Q: An isoleucine on a strand of the ThiamineS protein from Methanosarcinales offers a hydrophobic foothold to an 85-residue minibinder.

The target sequence is: MDMNRKNDITVDVKIVPDDNSEQSVNIEKGATYEDLLKKLDINEESVIVLNDGNATPIDGVIESGKIQVLKITSGG

The starting binder is: SRAEVERQARRVEELARQVPGFSLRIDVRGATLAFTLYHRGRPIMRLPYILPPEGLSEAEIFRNLAGILEMLLKLARRRIARANQ

Predicted structure:
Amino acid sequence: MDMNRKNDITVDVKIVPDDNSEQSVNIEKGATYEDLLKKLDINEESVIVLNDGNATPIDGVIESGKIQVLKITSGG
Amino acid sequence: SRAEVERQARRVEELARQVPGFSLRIDVRGATLAFTLYHRGRPIMRLPYILPPEGLSEAEIFRNLAGILEMLLKLARRRIARANQ
């Protein structure tokens, strides 16, 4: 029995401004945006996450929608 | 419309100017908005944002841009606090 398949959700993720970064990602139900970022090997301190255009804290639970990961570049 | 986006970008820039030591610039290029957050006159963070193709009301534009500013300020304060340790 594949427990993760029964408890998985699929989310659409786009990493901005990366070209051709749209992907579908399987992640377990109840996962946070922080968990998603870890799966994608993205440093949580280097991005802002949007869910359907709304900025969200990374400790929020992913429910549904289109996720954008906006890459912050340091000024200077 | 472009005019609506520009109005809300300028509005959010004004909100940022009210936070001591910070200012924000939002450069509008079609559907792409480039945020630059400044602290004490130095650019410290840059962030692109893409408007959804279905369009947004003017209120929704403001809410989304202000939400991004809020998160940028939160991250910036965290980085500044760590740098002072």

How do they meet?

A: The binder's third strand pairs with the backbone of target Thr73 and Gly75, and joins the second helix in covering that isoleucine, Ile48. All structures and binding effects here come from computation, not measurement.

Q: Binder Arg42 has no steady contact, while Leu72 rests on target Ile48. True or false: the Arg42Ser, Leu72Glu mutant binds about as well as the start?

A: False; predicted binding is far worse. No reliable pose emerges, perhaps because a charge is costly against a hydrophobic side chain.

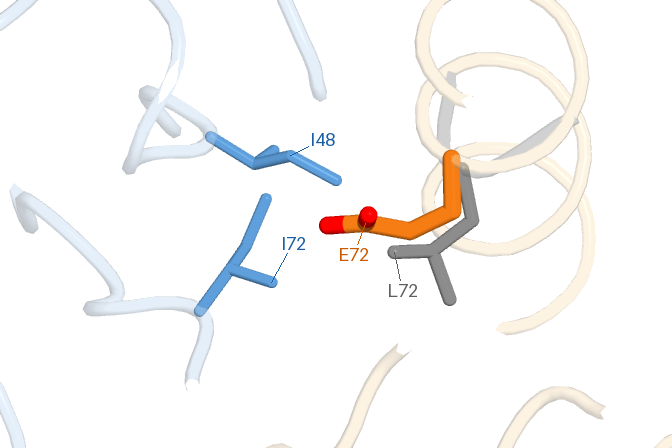
Leu72Glu overlaid on the earlier pose, with the old side chain gray, the new one orange, and target Ile48 and Ile72 blue. Throughout, dashed lines are the polar contacts of just the one model drawn; some don't hold up in repeat predictions, and the text doesn't count them.

Q: Binder Met71, like Leu72, lies against target Ile48. Do Met71Phe and Leu72Lys tighten or loosen the modelled complex?

A: They loosen it greatly, leaving the placement uncertain. Charge may again be responsible, though the rigid ring could contribute.

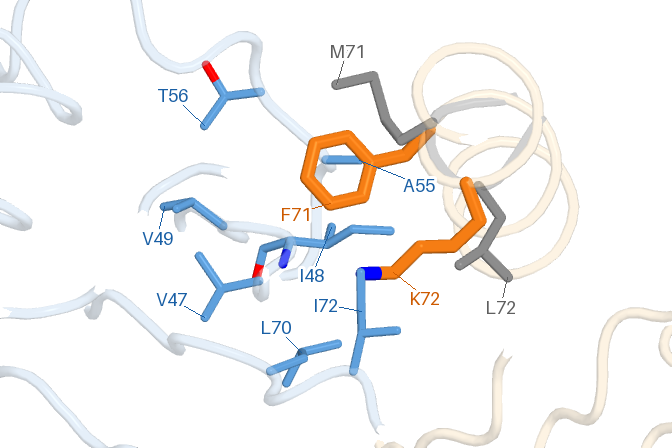
Met71Phe and Leu72Lys overlaid on the earlier pose, near target Ile48, Ala55 and Ile72.

Q: Binder Arg46 shares a backbone hydrogen bond with target Thr73, and binder Asn64 touches target Gly53. Is binding lost with Arg46Ser and Asn64Arg?

A: No, a gain is predicted, and this mutant becomes the current lead. Ser46 keeps the backbone bond. Arg64 still touches target Gly53 and hydrogen-bonds to the backbone of Asp52, so its reach may help, although neither replacement is tested alone. Binder Tyr49, Leu75 and Arg79 gain contacts with target Gly53, Glu45 and Ser74 respectively, while some packing on target Val16 and Leu70 goes.

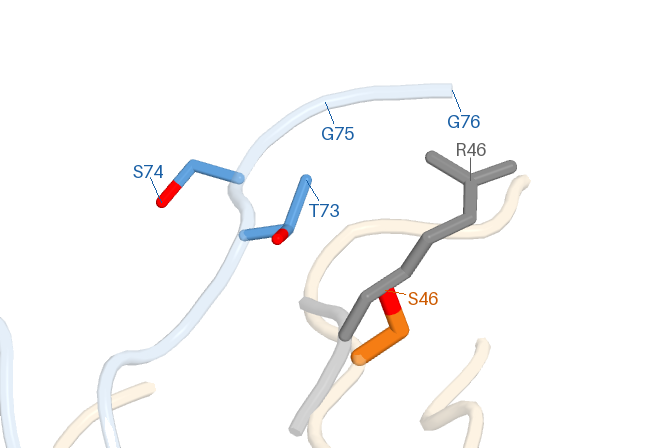
Arg46Ser beside target Thr73, Ser74 and Gly75.

Q: Binder Ser46 holds that backbone bond, and Gly67 grazes target Ala55. Could Ser46Leu and Gly67Phe cost some grip?

A: Yes, the predicted grip loosens sharply. The backbone bond survives and Phe67 meets target Ala55, Thr56 and Pro57, but binder Arg64 loses its contacts. The ring may push that part of the helix away.

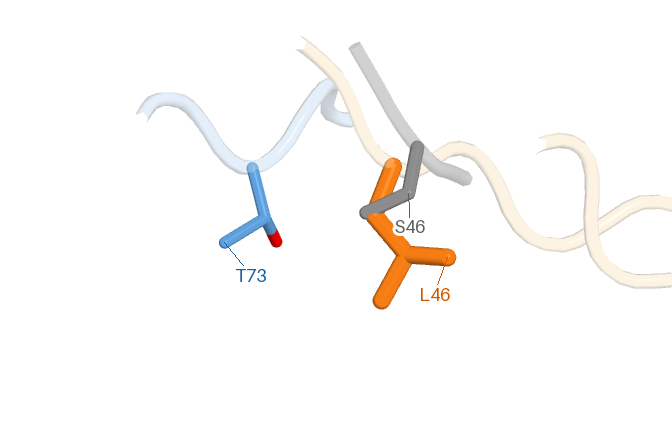
Ser46Leu beside target Thr73.

Q: Binder Leu72 sits on target Ile48, and binder Arg78 forms a salt bridge with target Glu45. What's the likely effect of Leu72Tyr with Arg78Asp?

A: A large predicted loss. Tyr72 reaches target Ile48 and Ile72, but the salt bridge disappears, as does binder Arg79's bond to the Glu45 backbone. Aspartate plausibly repels that glutamate.

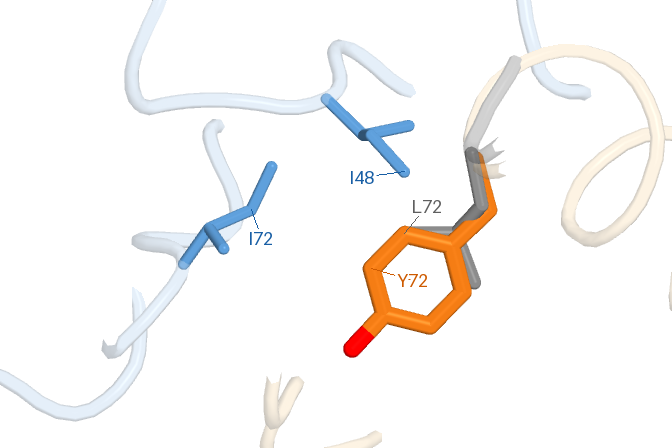
Leu72Tyr with target Ile48 and Ile72.

Q: Binder Leu47 nestles among target Ile48, Leu70 and Ile72, and binder Leu75 touches target Glu45. Is it true that a Leu47Lys, Leu75Met mutant matches the current lead?

A: No, it is expected to bind far worse, and has no dependable pose. Burying lysine in that hydrophobic cluster is the likelier cause.

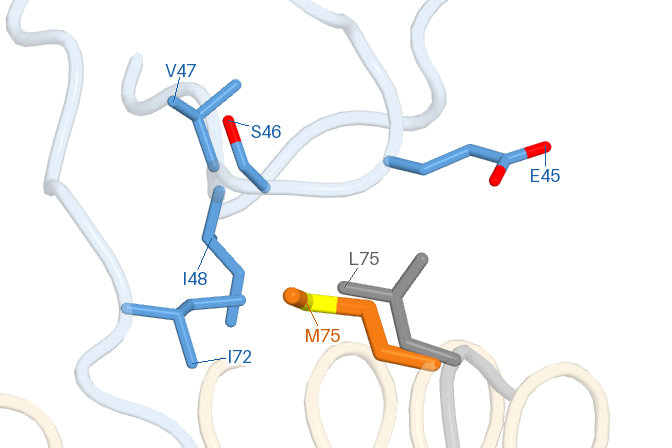
Leu75Met overlaid on the earlier pose, near target Glu45, Ile48 and Ile72.

Q: Binder Tyr49 contacts target Leu50 and bonds to the Gly53 backbone. In the model, does Tyr49Lys, with Leu72Lys over target Ile48, tighten or loosen the complex?

A: It loosens it severely, and no clear arrangement remains. Both replacements put charge against hydrophobic surface, which probably explains it.

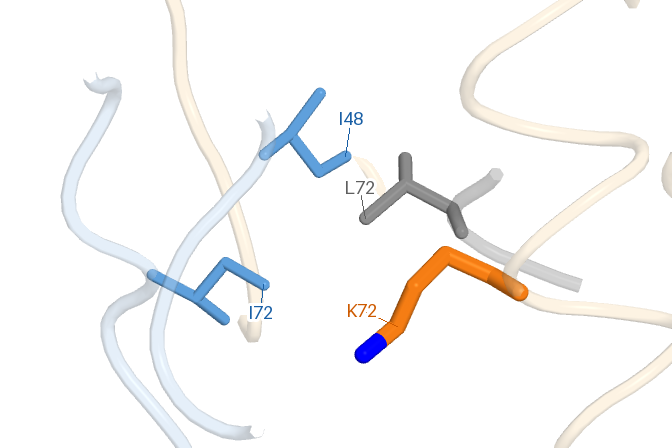
Leu72Lys overlaid on the earlier pose, near target Ile48 and Ile72.

Q: Binder Ile68 brushes target Ile48, Leu50 and Ala55, a turn from where Leu72 meets Ile48. Is binding lost with Ile68Pro and Leu72Ile?

A: Yes, computed binding falls steeply, without a trustworthy pose. Proline probably disrupts the helix, so this says little about isoleucine alone.

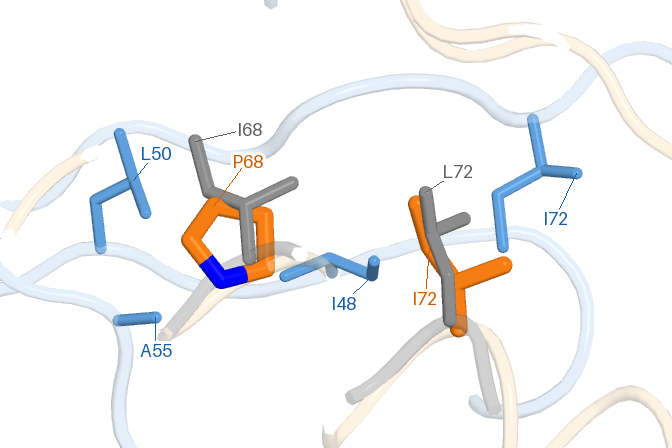
Ile68Pro and Leu72Ile with target Ile48, Leu50, Ala55 and Ile72.

Q: Binder Pro48 now only skims target Val16, Leu70 and Lys71, while binder Met71 leans on target Ile48. Could Pro48Tyr and Met71Gln weaken the grip?

A: No, the modelled grip tightens, and both replacements join the current lead. Tyr48 lies against target Pro17, and Gln71 keeps the Ile48 contact. Binder Tyr49, Ile50 and Leu72 gain packing on target Leu70, Val16 and Ile72 respectively, though Tyr49 loses its hydrogen bond. Tyrosine may suit the strand better than proline, but the credit cannot be divided.

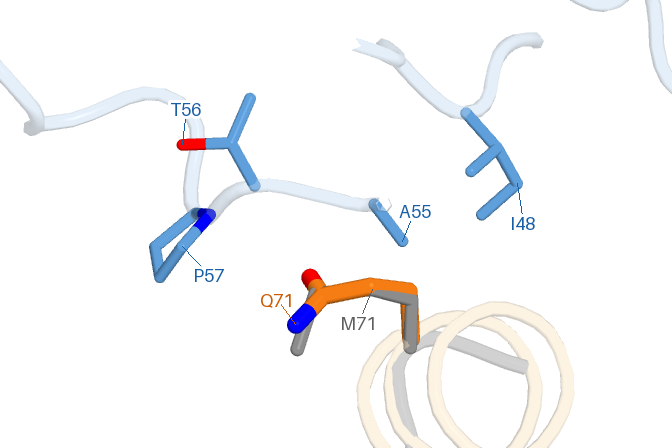
Met71Gln with target Ile48, Ala55, Thr56 and Pro57.

Q: Binder Leu47 now contacts target Ile48 and Leu70, and binder Gly67 just reaches target Ala55. What should Leu47Tyr and Gly67Trp do?

A: A heavy loss is predicted, with no convincing pose. Either ring could be too bulky for its space.

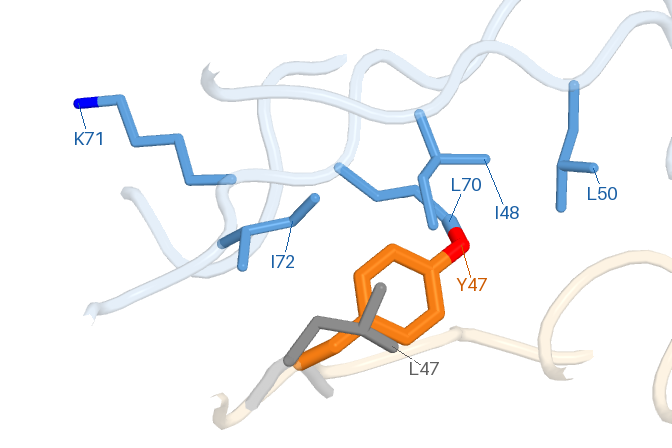
Leu47Tyr among target Ile48, Leu50, Leu70 and Ile72.

Q: Leu47Phe alters that same leucine, and Gln71Ser shortens another binder residue touching target Ile48. True or false: this mutant and the current lead bind about equally?

A: False; it binds far worse in the model. Phe47 contacts target Ile48, Leu70 and Ile72, but Ser71 scarcely reaches the target, and binder Leu72 loses target Ile72. Crowding by the ring or a gap left by serine could be responsible.

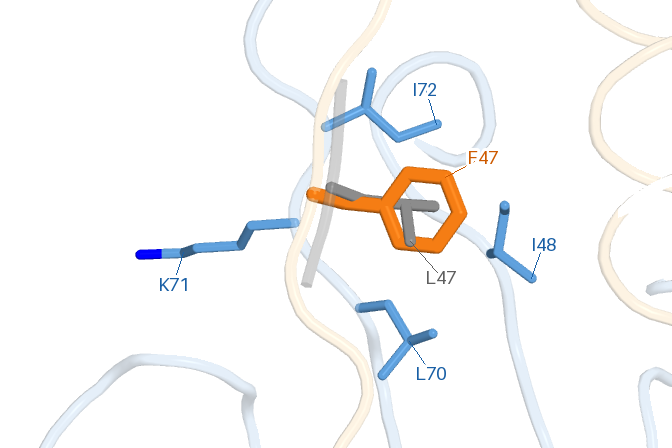
Leu47Phe among target Ile48, Leu70 and Ile72.

Q: Binder Leu72 spans target Ile48 and Ile72, and binder Arg79 hydrogen-bonds to target Ser74. Do Leu72Arg and Arg79Tyr make the computed complex tighter or looser?

A: Much looser, with its geometry unresolved. The pair probably buries a charge while giving up a polar anchor.

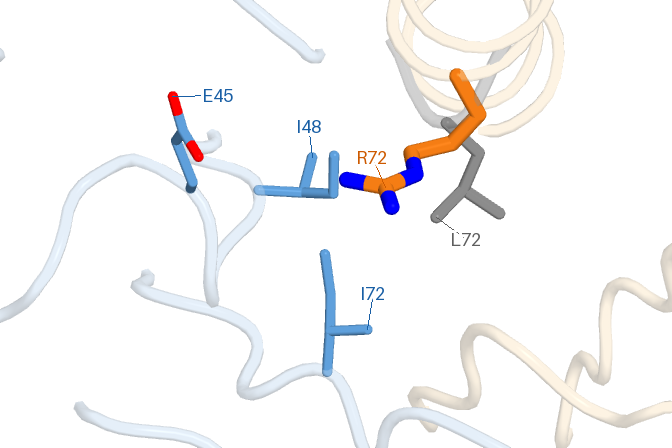
Leu72Arg overlaid on the earlier pose, near target Glu45, Ile48 and Ile72.

Q: Binder Met45 rests on target Ile72, and binder Gly67 grazes target Ala55. Is binding lost with Met45Val and Gly67Val?

A: Yes, predicted binding declines. The valines pack against those same partners, binder Ile50 reaches target Lys14 and Gln68, and binder Arg64 forms a salt bridge with target Asp52. Yet binder Leu72 and Leu75 lose target Ile72 and Glu45 respectively, suggesting that the helix sits less snugly.

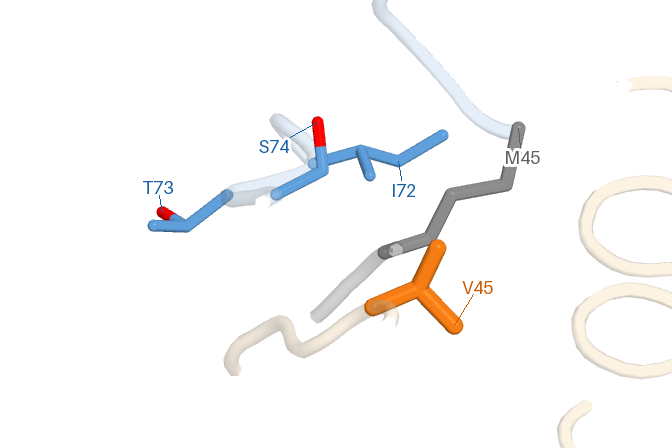
Met45Val beside target Ile72, Thr73 and Ser74.

Q: Binder Pro43 lightly touches target Gly75, and binder Ser46 pairs with target Thr73. Could Pro43Gly and Ser46Ala cost any grip?

A: No, the predicted grip stays about the same, and the current lead is kept. Gly43 skims target Gly75 and Gly76, and Ala46 retains the backbone bond, so the serine hydroxyl seems dispensable.

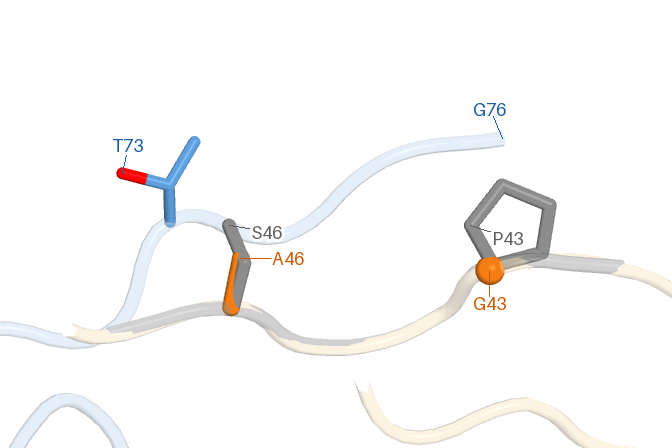
Pro43Gly and Ser46Ala with target Thr73 and Gly76.

Q: With binder Pro43 near target Gly75 and binder Met45 on target Ile72, what's the likely effect of Pro43Met plus Met45Val?

A: A large loss is expected. Met43 packs against target Thr73 and Gly75, and Val45 keeps target Ile72, but binder Leu72 loses it. Both Met45Val mutants share that loss, hinting that methionine supports the cluster, though the contacts hardly explain so large a drop.

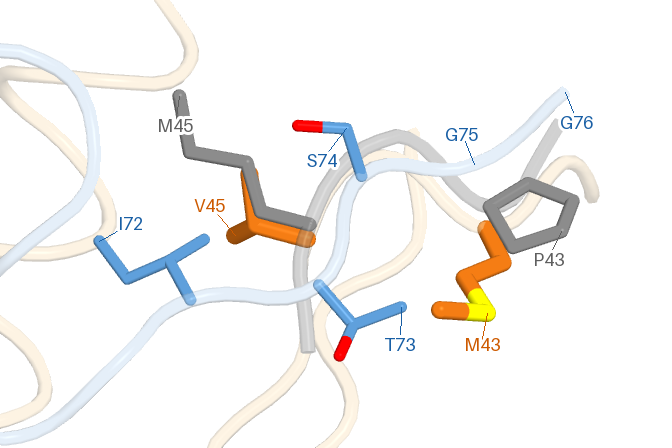
Pro43Met and Met45Val along target Ile72 to Gly76.

Q: Binder Leu47 covers target Ile48 and Leu70, and binder Leu72 covers target Ile48 and Ile72. Is it true that Leu47Thr with Leu72Phe leaves binding about equal?

A: No, predicted binding is worse. Phe72 keeps both isoleucines, while Thr47 trades its packing for a hydrogen bond to the backbone of target Lys71, and binder Tyr49 loses target Leu70. The bond apparently fails to repay the lost packing.

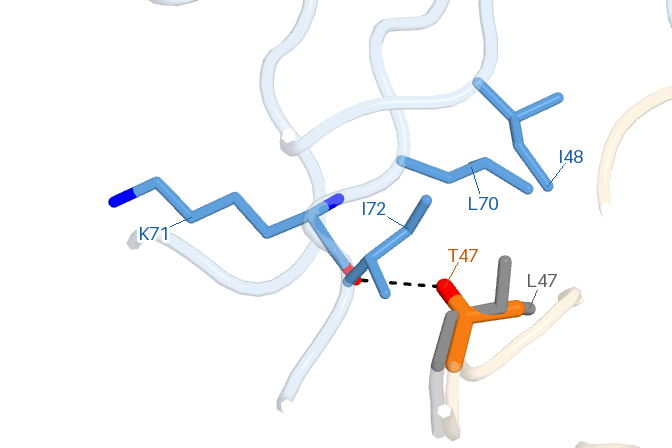
Leu47Thr with target Ile48, Leu70, Lys71 and Ile72.

Q: Which design comes out best?

A: The one carrying Arg46Ser, Pro48Tyr, Asn64Arg and Met71Gln. It is predicted to bind far better than the start, with a confidently modelled interface.

Its sequence is: SRAEVERQARRVEELARQVPGFSLRIDVRGATLAFTLYHRGRPIMSLYYILPPEGLSEAEIFRRLAGILEQLLKLARRRIARANQ

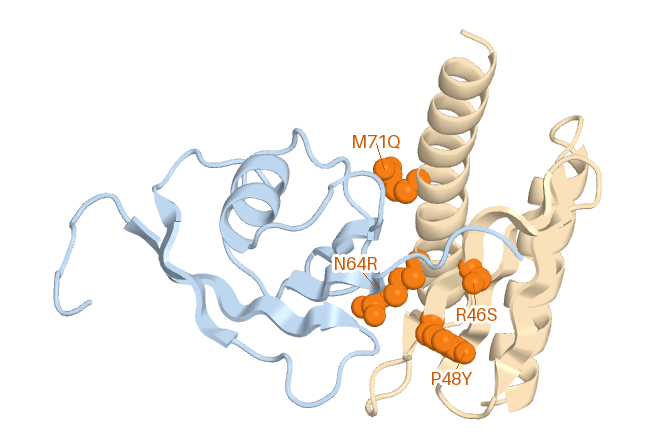
The final complex, with the target pale blue, the binder pale orange, and side chains that differ from the start as orange spheres.

Q: What does this target want from a binder?

A: The predictions favor a strand whose backbone, at binder positions 44 and 46, pairs with target Gly75 and Thr73. Beside it, binder Met45, Leu47 and Leu72 give aliphatic cover to target Ile48, Leu70 and Ile72, helped by the long, neutral Gln71. Binder Tyr48, Tyr49 and Ile50 extend the packing to target Pro17, Leu50 and Val16. At the rim, binder arginines 64, 79 and 82 reach the target's Asp52 backbone, Ser74 and Glu45.

Because the replacements come in pairs, individual blame is an inference. Still, the predictions disfavor charges or rings at binder positions 47 and 72, lysine at 49, valine at 45, bulk at 67, proline within the helix, and an acid facing target Glu45.